The target is a bacterial D-aminoacyl-tRNA deacylase: MKIVVQRSLQSSVTVNNEVVGTIPKGMVLLVCMEKSDTDQSVQKAAEKILNLRIFSDSEGRMNENISKSGGEILAVSQFTLSWPGKKGNRPSFDNSMEPELANNFFEKFCNLLERSIVVKKGIFGENMQVTIGNDGPVTFFLEF

The starting binder is an antibody Fv: VH: EVQLVESGGGLVQPGGSLRLSCAASEFTISDYLMSWVRQAPGKGLEWVSVIAIAGQTKYADSVKGRFTISRDSSKNTLYLQMNSLRAEDTAVYYCARADMLDGMDYWGQGTLVTVSS VL: DIQMTQPPSPLFASVGDRVTITCRASQSILLMLAWYQQKPGKAPKLLIYKADTLQSGVPSRFSGSGSETEFTLTISSLQPDDFATYYCQQYLILRSTFGQGTKVEIK

In silico complex, binder last:
Amino acid sequence: MKIVVQRSLQSSVTVNNEVVGTIPKGMVLLVCMEKSDTDQSVQKAAEKILNLRIFSDSEGRMNENISKSGGEILAVSQFTLSWPGKKGNRPSFDNSMEPELANNFFEKFCNLLERSIVVKKGIFGENMQVTIGNDGPVTFFLEF
Amino acid sequence: EVQLVESGGGLVQPGGSLRLSCAASEFTISDYLMSWVRQAPGKGLEWVSVIAIAGQTKYADSVKGRFTISRDSSKNTLYLQMNSLRAEDTAVYYCARADMLDGMDYWGQGTLVTVSS
Amino acid sequence: DIQMTQPPSPLFASVGDRVTITCRASQSILLMLAWYQQKPGKAPKLLIYKADTLQSGVPSRFSGSGSETEFTLTISSLQPDDFATYYCQQYLILRSTFGQGTKVEIK
């Protein structure tokens, strides 16, 4: 399971010229479910995301998690992260989880986050315009 | 030790209202998921409502539109406003807490609500 | 909503028996299952969370297993204190649900 985490100011997802998800601040998550992923992968990922200390404390250091900062999560499915990019110039996504199962795992991941944080989502499988107000910038690539 | 103490139960007529309170000690209620769970006499546990850490609320279909969960961080107290009460709302009402990804680790002792003519 | 099904009550057992209680979810709940013990006139007590994690202070004769849709609570050697009603709960989604309960009674 691969996740790109971006610390965010205002961010949104638009589908067919309509905003389907927006957050004022927090994290944007670009989430890829892979063929080897399990329920444990999803659970470990949710725990890591909720506990990441990437928000500023009173002294300007990255010491606070998203709950303490009052941030929200914008979660977007991104199967193209499955391509390692080591060979050729045409992307291949053979390690990406099958779409129906991937959507199921993605929804479970969001459900775990929603216990602690307001979660907004894109629309799985649609063409999306994702506007990301990266705050910092601060970006992480995480694998589970 | 962590404690949860419910109050505000009693006898009420159908269509009446009650407000339940749950006073928390030794932890900050806004750091946890806080739930109401009820148990009718001789019956099993029924989840009623939750307020998540970030303040999102959910309700069982049987109470939606009639009950409102809320919390007051300054008093460290959880509330359940119960309106338009029905006989089937007769139960012991428990408040319970849970951490982000855990079960309900602490429960109060419950407060009895009786809805009867 | 996610329905939780437990076997019919009561379950009759003797002190020293190995007791197994099952719980089935109508859809996958990952590992997001808890087990509770309740005695008459008392609040429920958490035994197991995340399907197999023993709550602090709970005797090691209690164990949990399962994932996705099928879960089991096991009492390895039933003690007099273990005659009670046991509930499973899914908490994958905020709208959580309990099983109907399984009462363990003396044989």

The site spans two helical stretches, Asp39 to Asn51 and Lys108 to Ser116, and the loop residues Ile117 and Val118. Binder residues are marked VH or VL and numbered sequentially along each chain; unmarked residues are the target's. Every structure and effect described here is computed, not measured.

## Candidate 1

VL Leu30 rests against Asp39, Lys108 and Leu112, and VL Leu31 against Gln43. What happens with tyrosine in place of VL Leu30 and glutamine in place of VL Leu31?

The calculation strongly disfavors the pair and finds no reliable binding arrangement. Tyrosine may be too bulky between the helices, though its effect is not isolated.

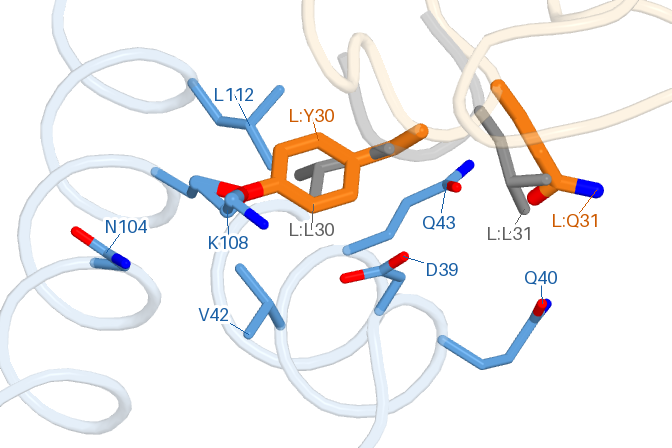
The VL Tyr30 and VL Gln31 replacements near Asp39, Gln43 and Lys108, with old side chains gray, new ones orange and target residues blue. Dashes in these pictures mark polar contacts in a single prediction; the description keeps to bonds found in a majority of the models.

## Candidate 2

VH Leu101 touches Glu47 and Leu112. How does arginine fare in its place?

It comes out behind the starting design in the prediction. Arginine forms a salt bridge with Glu47 but leaves Leu112, and VL Lys50 loses its own bridge to Glu47. Hydrophobic packing is probably sacrificed merely to exchange charge partners.

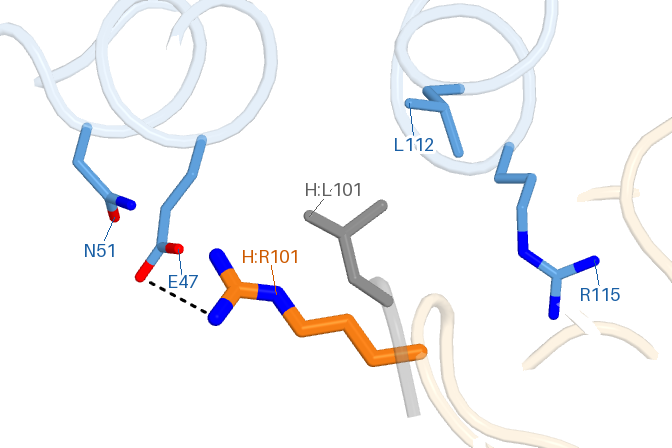
Arginine in place of VH Leu101, with Glu47 and Leu112.

## Candidate 3

What about glutamine in place of VL Leu31, which contacts Gln43, and threonine in place of VL Ile93, which contacts Asn111?

The predicted effect is positive, and both are kept. VL Gln31 stays against Gln43 and adds a backbone hydrogen bond with it, VL Leu30 also reaches Gln43, and VL Thr93 only grazes Asn111. A polar partner plausibly suits Gln43, but either replacement could be responsible.

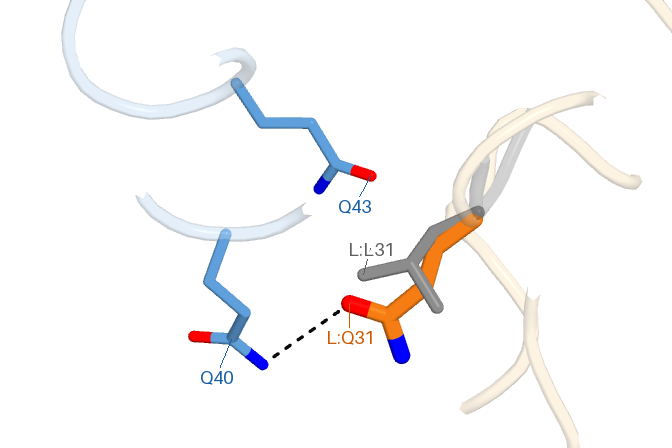
Glutamine in place of VL Leu31, with Gln40 and Gln43.

## Candidate 4

VH Met100 lies against Leu50 and Ser116 and has a backbone hydrogen bond to Arg115. What does glutamine do in its place?

It is favored by the calculation and joins the best design so far. Glutamine retains the Leu50 and Arg115 contacts and hydrogen-bonds to Asn51. Its similar length likely preserves packing while its amide supplies a bond methionine lacked.

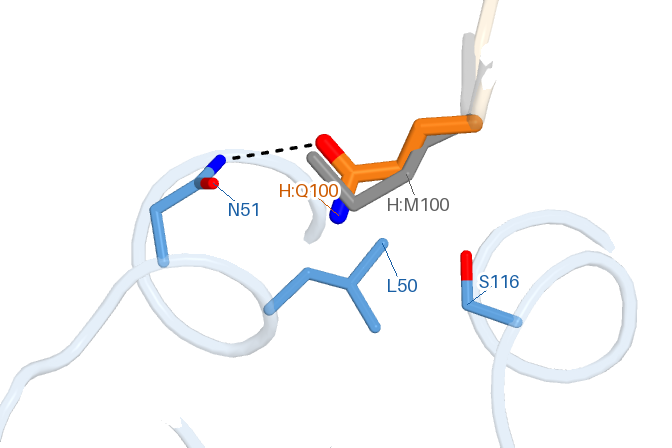
Glutamine in place of VH Met100, with Leu50, Asn51 and Ser116.

## Candidate 5

VH Leu33 leans on Arg115. What follows from serine there, together with tyrosine in place of VH Gln100, the partner of Asn51?

The predicted effect is negative. Serine makes no lasting contact. Tyrosine touches Leu50, Arg115 and Ser116 but lacks the Asn51 bond, and VH Ile53 loses its hold on Arg115 and Ser116. The ring's packing apparently cannot offset these losses.

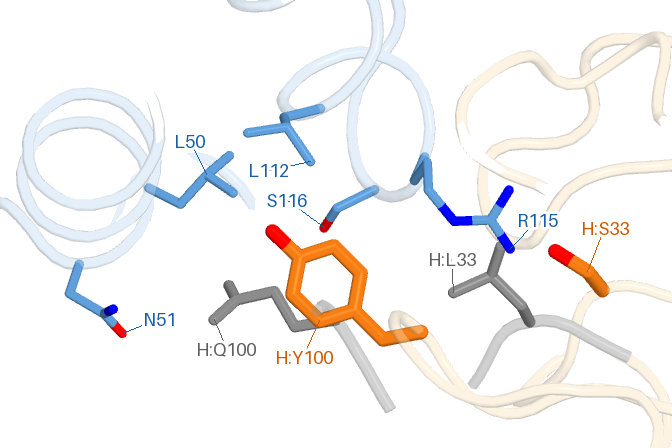
The VH Tyr100 and VH Ser33 replacements, with Leu50, Asn51 and Arg115.

## Candidate 6

VL Leu92 sits against Lys108, Asn111 and Leu112. How does phenylalanine compare in its place?

It comes out far behind in the prediction, despite touching the same residues. Across the interface, VH Ile53 and VH Asp102 lose backbone hydrogen bonds to Arg115, suggesting that the larger ring shifts the antibody's seating.

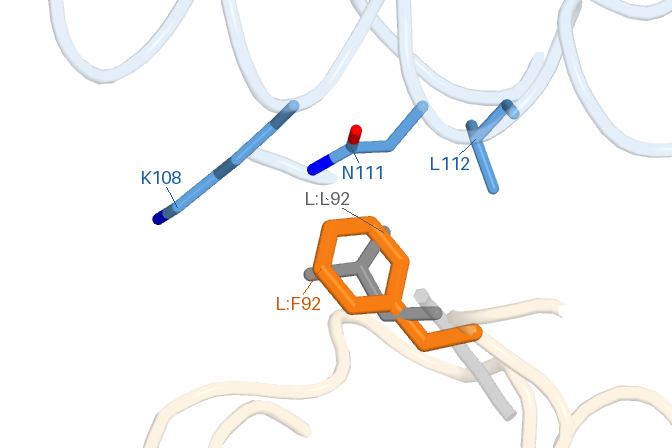
Phenylalanine in place of VL Leu92, with Lys108, Asn111 and Leu112.

## Candidate 7

VH Leu33 and VH Asp102 engage Arg115, while VL Gln31 bonds with Gln43. What happens with arginine, leucine and serine in their respective places?

The set is strongly disfavored by the calculation, which cannot place the antibody with confidence. Repulsion between the new arginine and Arg115 is one possible cause.

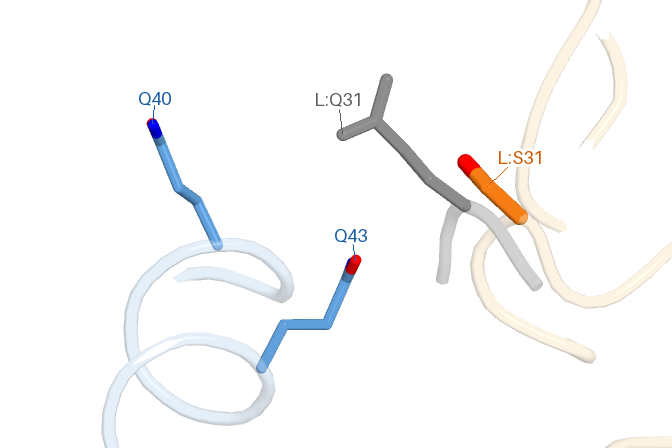
Serine in place of VL Gln31, with Gln40 and Gln43.

## Candidate 8

What if arginine in place of VH Leu33, beside Arg115, comes with glutamate in place of VH Ala54, which touches Ile117?

The predicted effect is strongly negative, and the complex is again uncertain. Suspicion of the arginine grows, although a charge beside nonpolar Ile117 could also be costly.

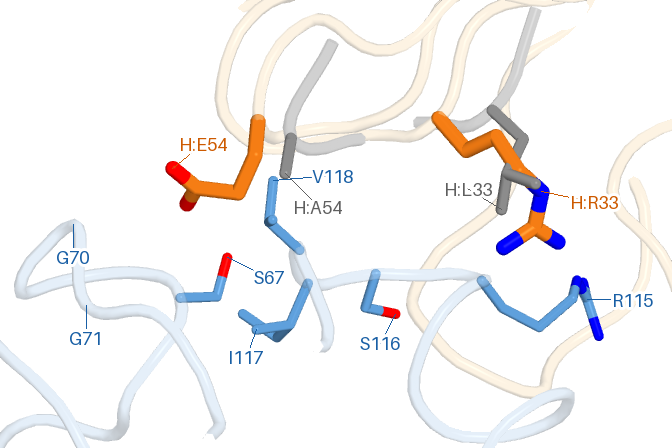
The VH Glu54 and VH Arg33 replacements, with Arg115 and Ile117.

## Candidate 9

VH Ala54 meets Ile117, VH Ala98 brushes Arg115, and VL Thr93 grazes Asn111. How does the design fare with aspartate in place of both alanines and phenylalanine in place of the threonine?

It falls far behind in the prediction, with no dependable structure to explain why. Burying carboxylates where methyl groups sat may contribute.

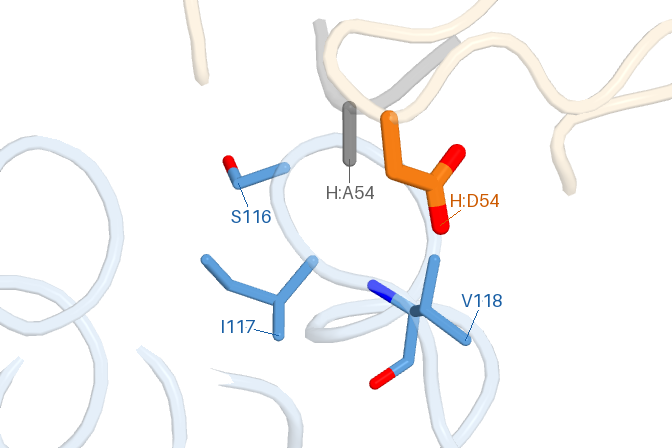
Aspartate in place of VH Ala54, overlaid on the earlier design's pose, with Ser116, Ile117 and Val118.

## Candidate 10

VH Ala52 hardly reaches Glu114 and Arg115, VH Ile53 touches Ser116 and bonds to the Arg115 backbone, and VL Thr93 grazes Asn111. What comes of asparagine in place of VH Ala52 and VL Thr93, with proline in place of VH Ile53?

This candidate comes out ahead in the prediction and becomes the best design so far. VH Asn52 hydrogen-bonds to the Glu114 backbone and lies against Arg115, VH Pro53 keeps the Ser116 contact, and VL Asn93 settles onto Asn111. VL Lys50 bridges to Glu47, though VH Gln56 and VH Asp102 lose hydrogen bonds. Filling loose spots with small polar groups may explain the gain, which belongs to the set as a whole.

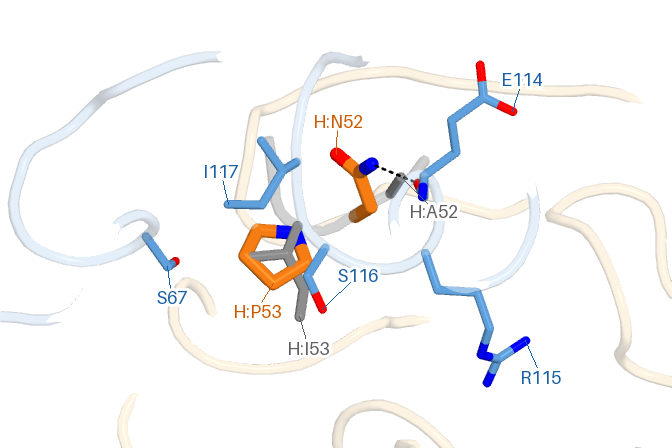
The VH Pro53 and VH Asn52 replacements, with Glu114, Arg115 and Ser116.

## Candidate 11

VL Ser28 hydrogen-bonds to Lys108, VL Met32 covers Gln43 and Leu112, and VL Leu92 meets Lys108 and Asn111. What do aspartate, glycine and lysine do in their respective places?

The calculation disfavors them heavily. Aspartate pairs with Lys108 but sits near the like-charged Asp39, glycine has no stable contact, and lysine only skims the helix. Lost hydrophobic packing probably outweighs the salt bridge.

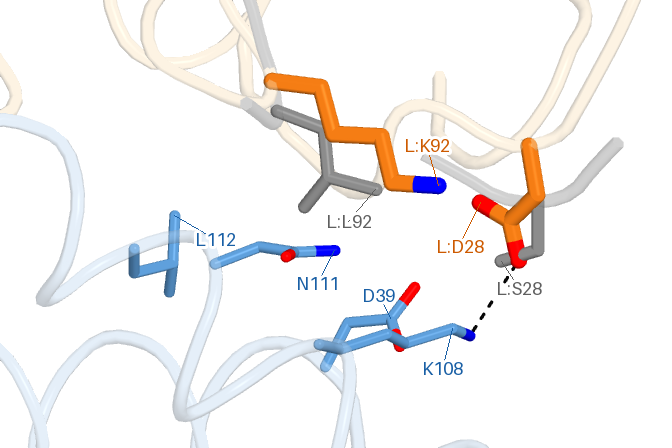
The VL Lys92 and VL Asp28 replacements, with Asp39, Lys108 and Asn111.

## Candidate 12

VH Pro53 touches Ser116, VL Ser28 bonds to Lys108, and VL Leu30 spans both helices. What about phenylalanine, arginine and isoleucine in their respective places?

The predicted effect is negative. Phenylalanine still meets Ser116 and arginine gains a salt bridge to Asp39, but isoleucine misses Leu112 and VL Gln31 loses its hydrogen bonds to Gln43. Those losses may matter more than the added charge pair.

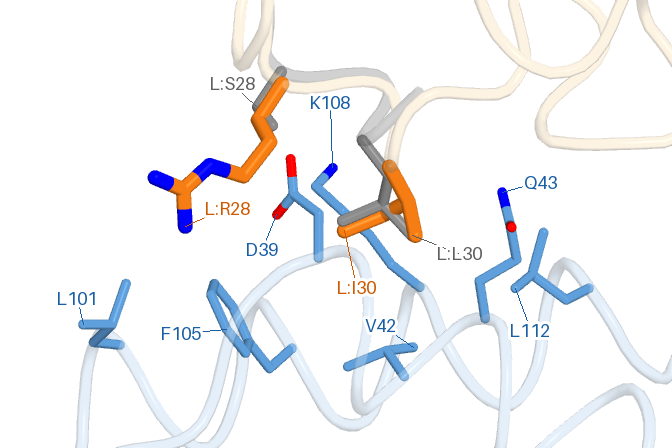
The VL Ile30 and VL Arg28 replacements, with Asp39, Lys108 and Leu112.

## Candidate 13

What results from proline in place of VH Asn52, which engages Glu114 and Arg115, and methionine in place of VH Leu101, which touches Glu47 and Leu112?

The pair comes out far behind in the prediction. Methionine keeps leucine's contacts and adds Gln43 and Ala46, whereas proline scarcely reaches Arg115. Losing the Glu114 hydrogen bond is a plausible cause, though methionine cannot be cleared.

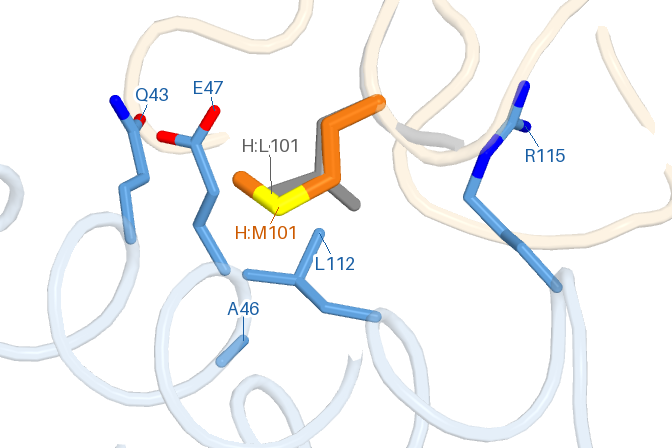
Methionine in place of VH Leu101, with Gln43, Ala46, Glu47 and Leu112.

## Candidate 14

VH Pro53 meets Ser116, VH Leu101 meets Glu47 and Leu112, and VH Asp102 now only brushes Arg115. How do arginine, isoleucine and tyrosine fare in their respective places?

They are strongly disfavored by the calculation. Arginine hydrogen-bonds to the target's Ser67, but the other two find no consistent partner, and VH Gln100 loses its bonds to Asn51 and Arg115. The CDR-H3 loop seems to be displaced.

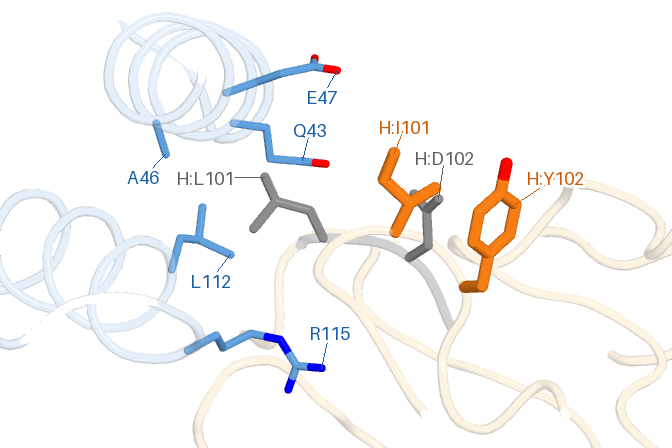
The VH Ile101 and VH Tyr102 replacements, with Glu47, Leu112 and Arg115.

## Candidate 15

VL Leu30 touches Asp39, Val42, Gln43, Lys108 and Leu112, while VL Leu92 touches Lys108 and Asn111. What happens with glutamine in place of the first and glycine in place of the second?

The prediction puts this candidate behind. Glutamine retains only Asp39 and Lys108, glycine makes little contact, and VL Gln31 parts from Gln43. Weaker nonpolar packing is the likely reason.

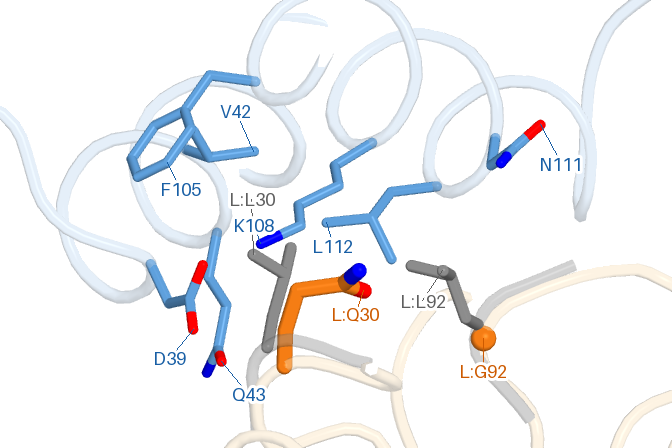
The VL Gln30 and VL Gly92 replacements, with Asp39, Lys108 and Leu112.

## What the predictions favor

Candidate 10 is the best design overall, far ahead of the start in the prediction: VH: EVQLVESGGGLVQPGGSLRLSCAASEFTISDYLMSWVRQAPGKGLEWVSVINPAGQTKYADSVKGRFTISRDSSKNTLYLQMNSLRAEDTAVYYCARADQLDGMDYWGQGTLVTVSS VL: DIQMTQPPSPLFASVGDRVTITCRASQSILQMLAWYQQKPGKAPKLLIYKADTLQSGVPSRFSGSGSETEFTLTISSLQPDDFATYYCQQYLNLRSTFGQGTKVEIK

It carries VH Asn52, VH Pro53, VH Gln100, VL Gln31 and VL Asn93.

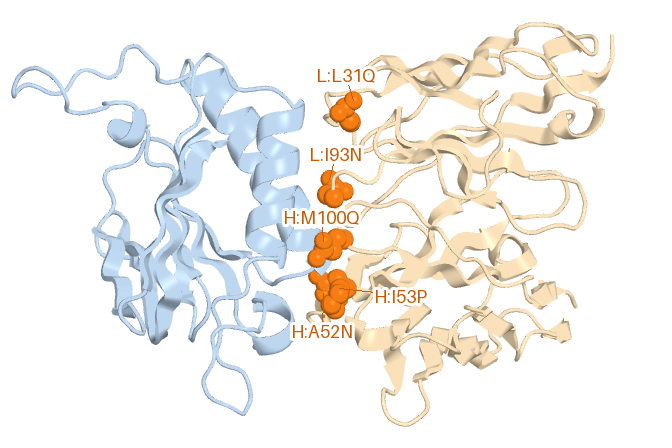
The final complex, with the target pale blue, the binder pale orange and side chains that differ from the start as orange spheres.

The predictions favor medium-sized nonpolar side chains around Lys108 and Leu112, supplied by VL Leu30, VL Met32, VL Leu92 and VH Leu101. Arg115 is the other anchor, enclosed by the uncharged VH Leu33, VL Tyr91 and VL Leu94 and held by backbone hydrogen bonds.

Around these anchors they favor amides: most clearly VH Gln100 facing Asn51 and, within combined replacements, VH Asn52 at the Glu114 backbone, VL Gln31 at Gln43 and VL Asn93 at Asn111.

They disfavor phenylalanine at VL position 92, arginine at VH position 101, and combinations that strip packing side chains or add charge near Arg115 and Ile117. No candidate that trades nonpolar packing for a replacement's new salt bridge improves predicted binding.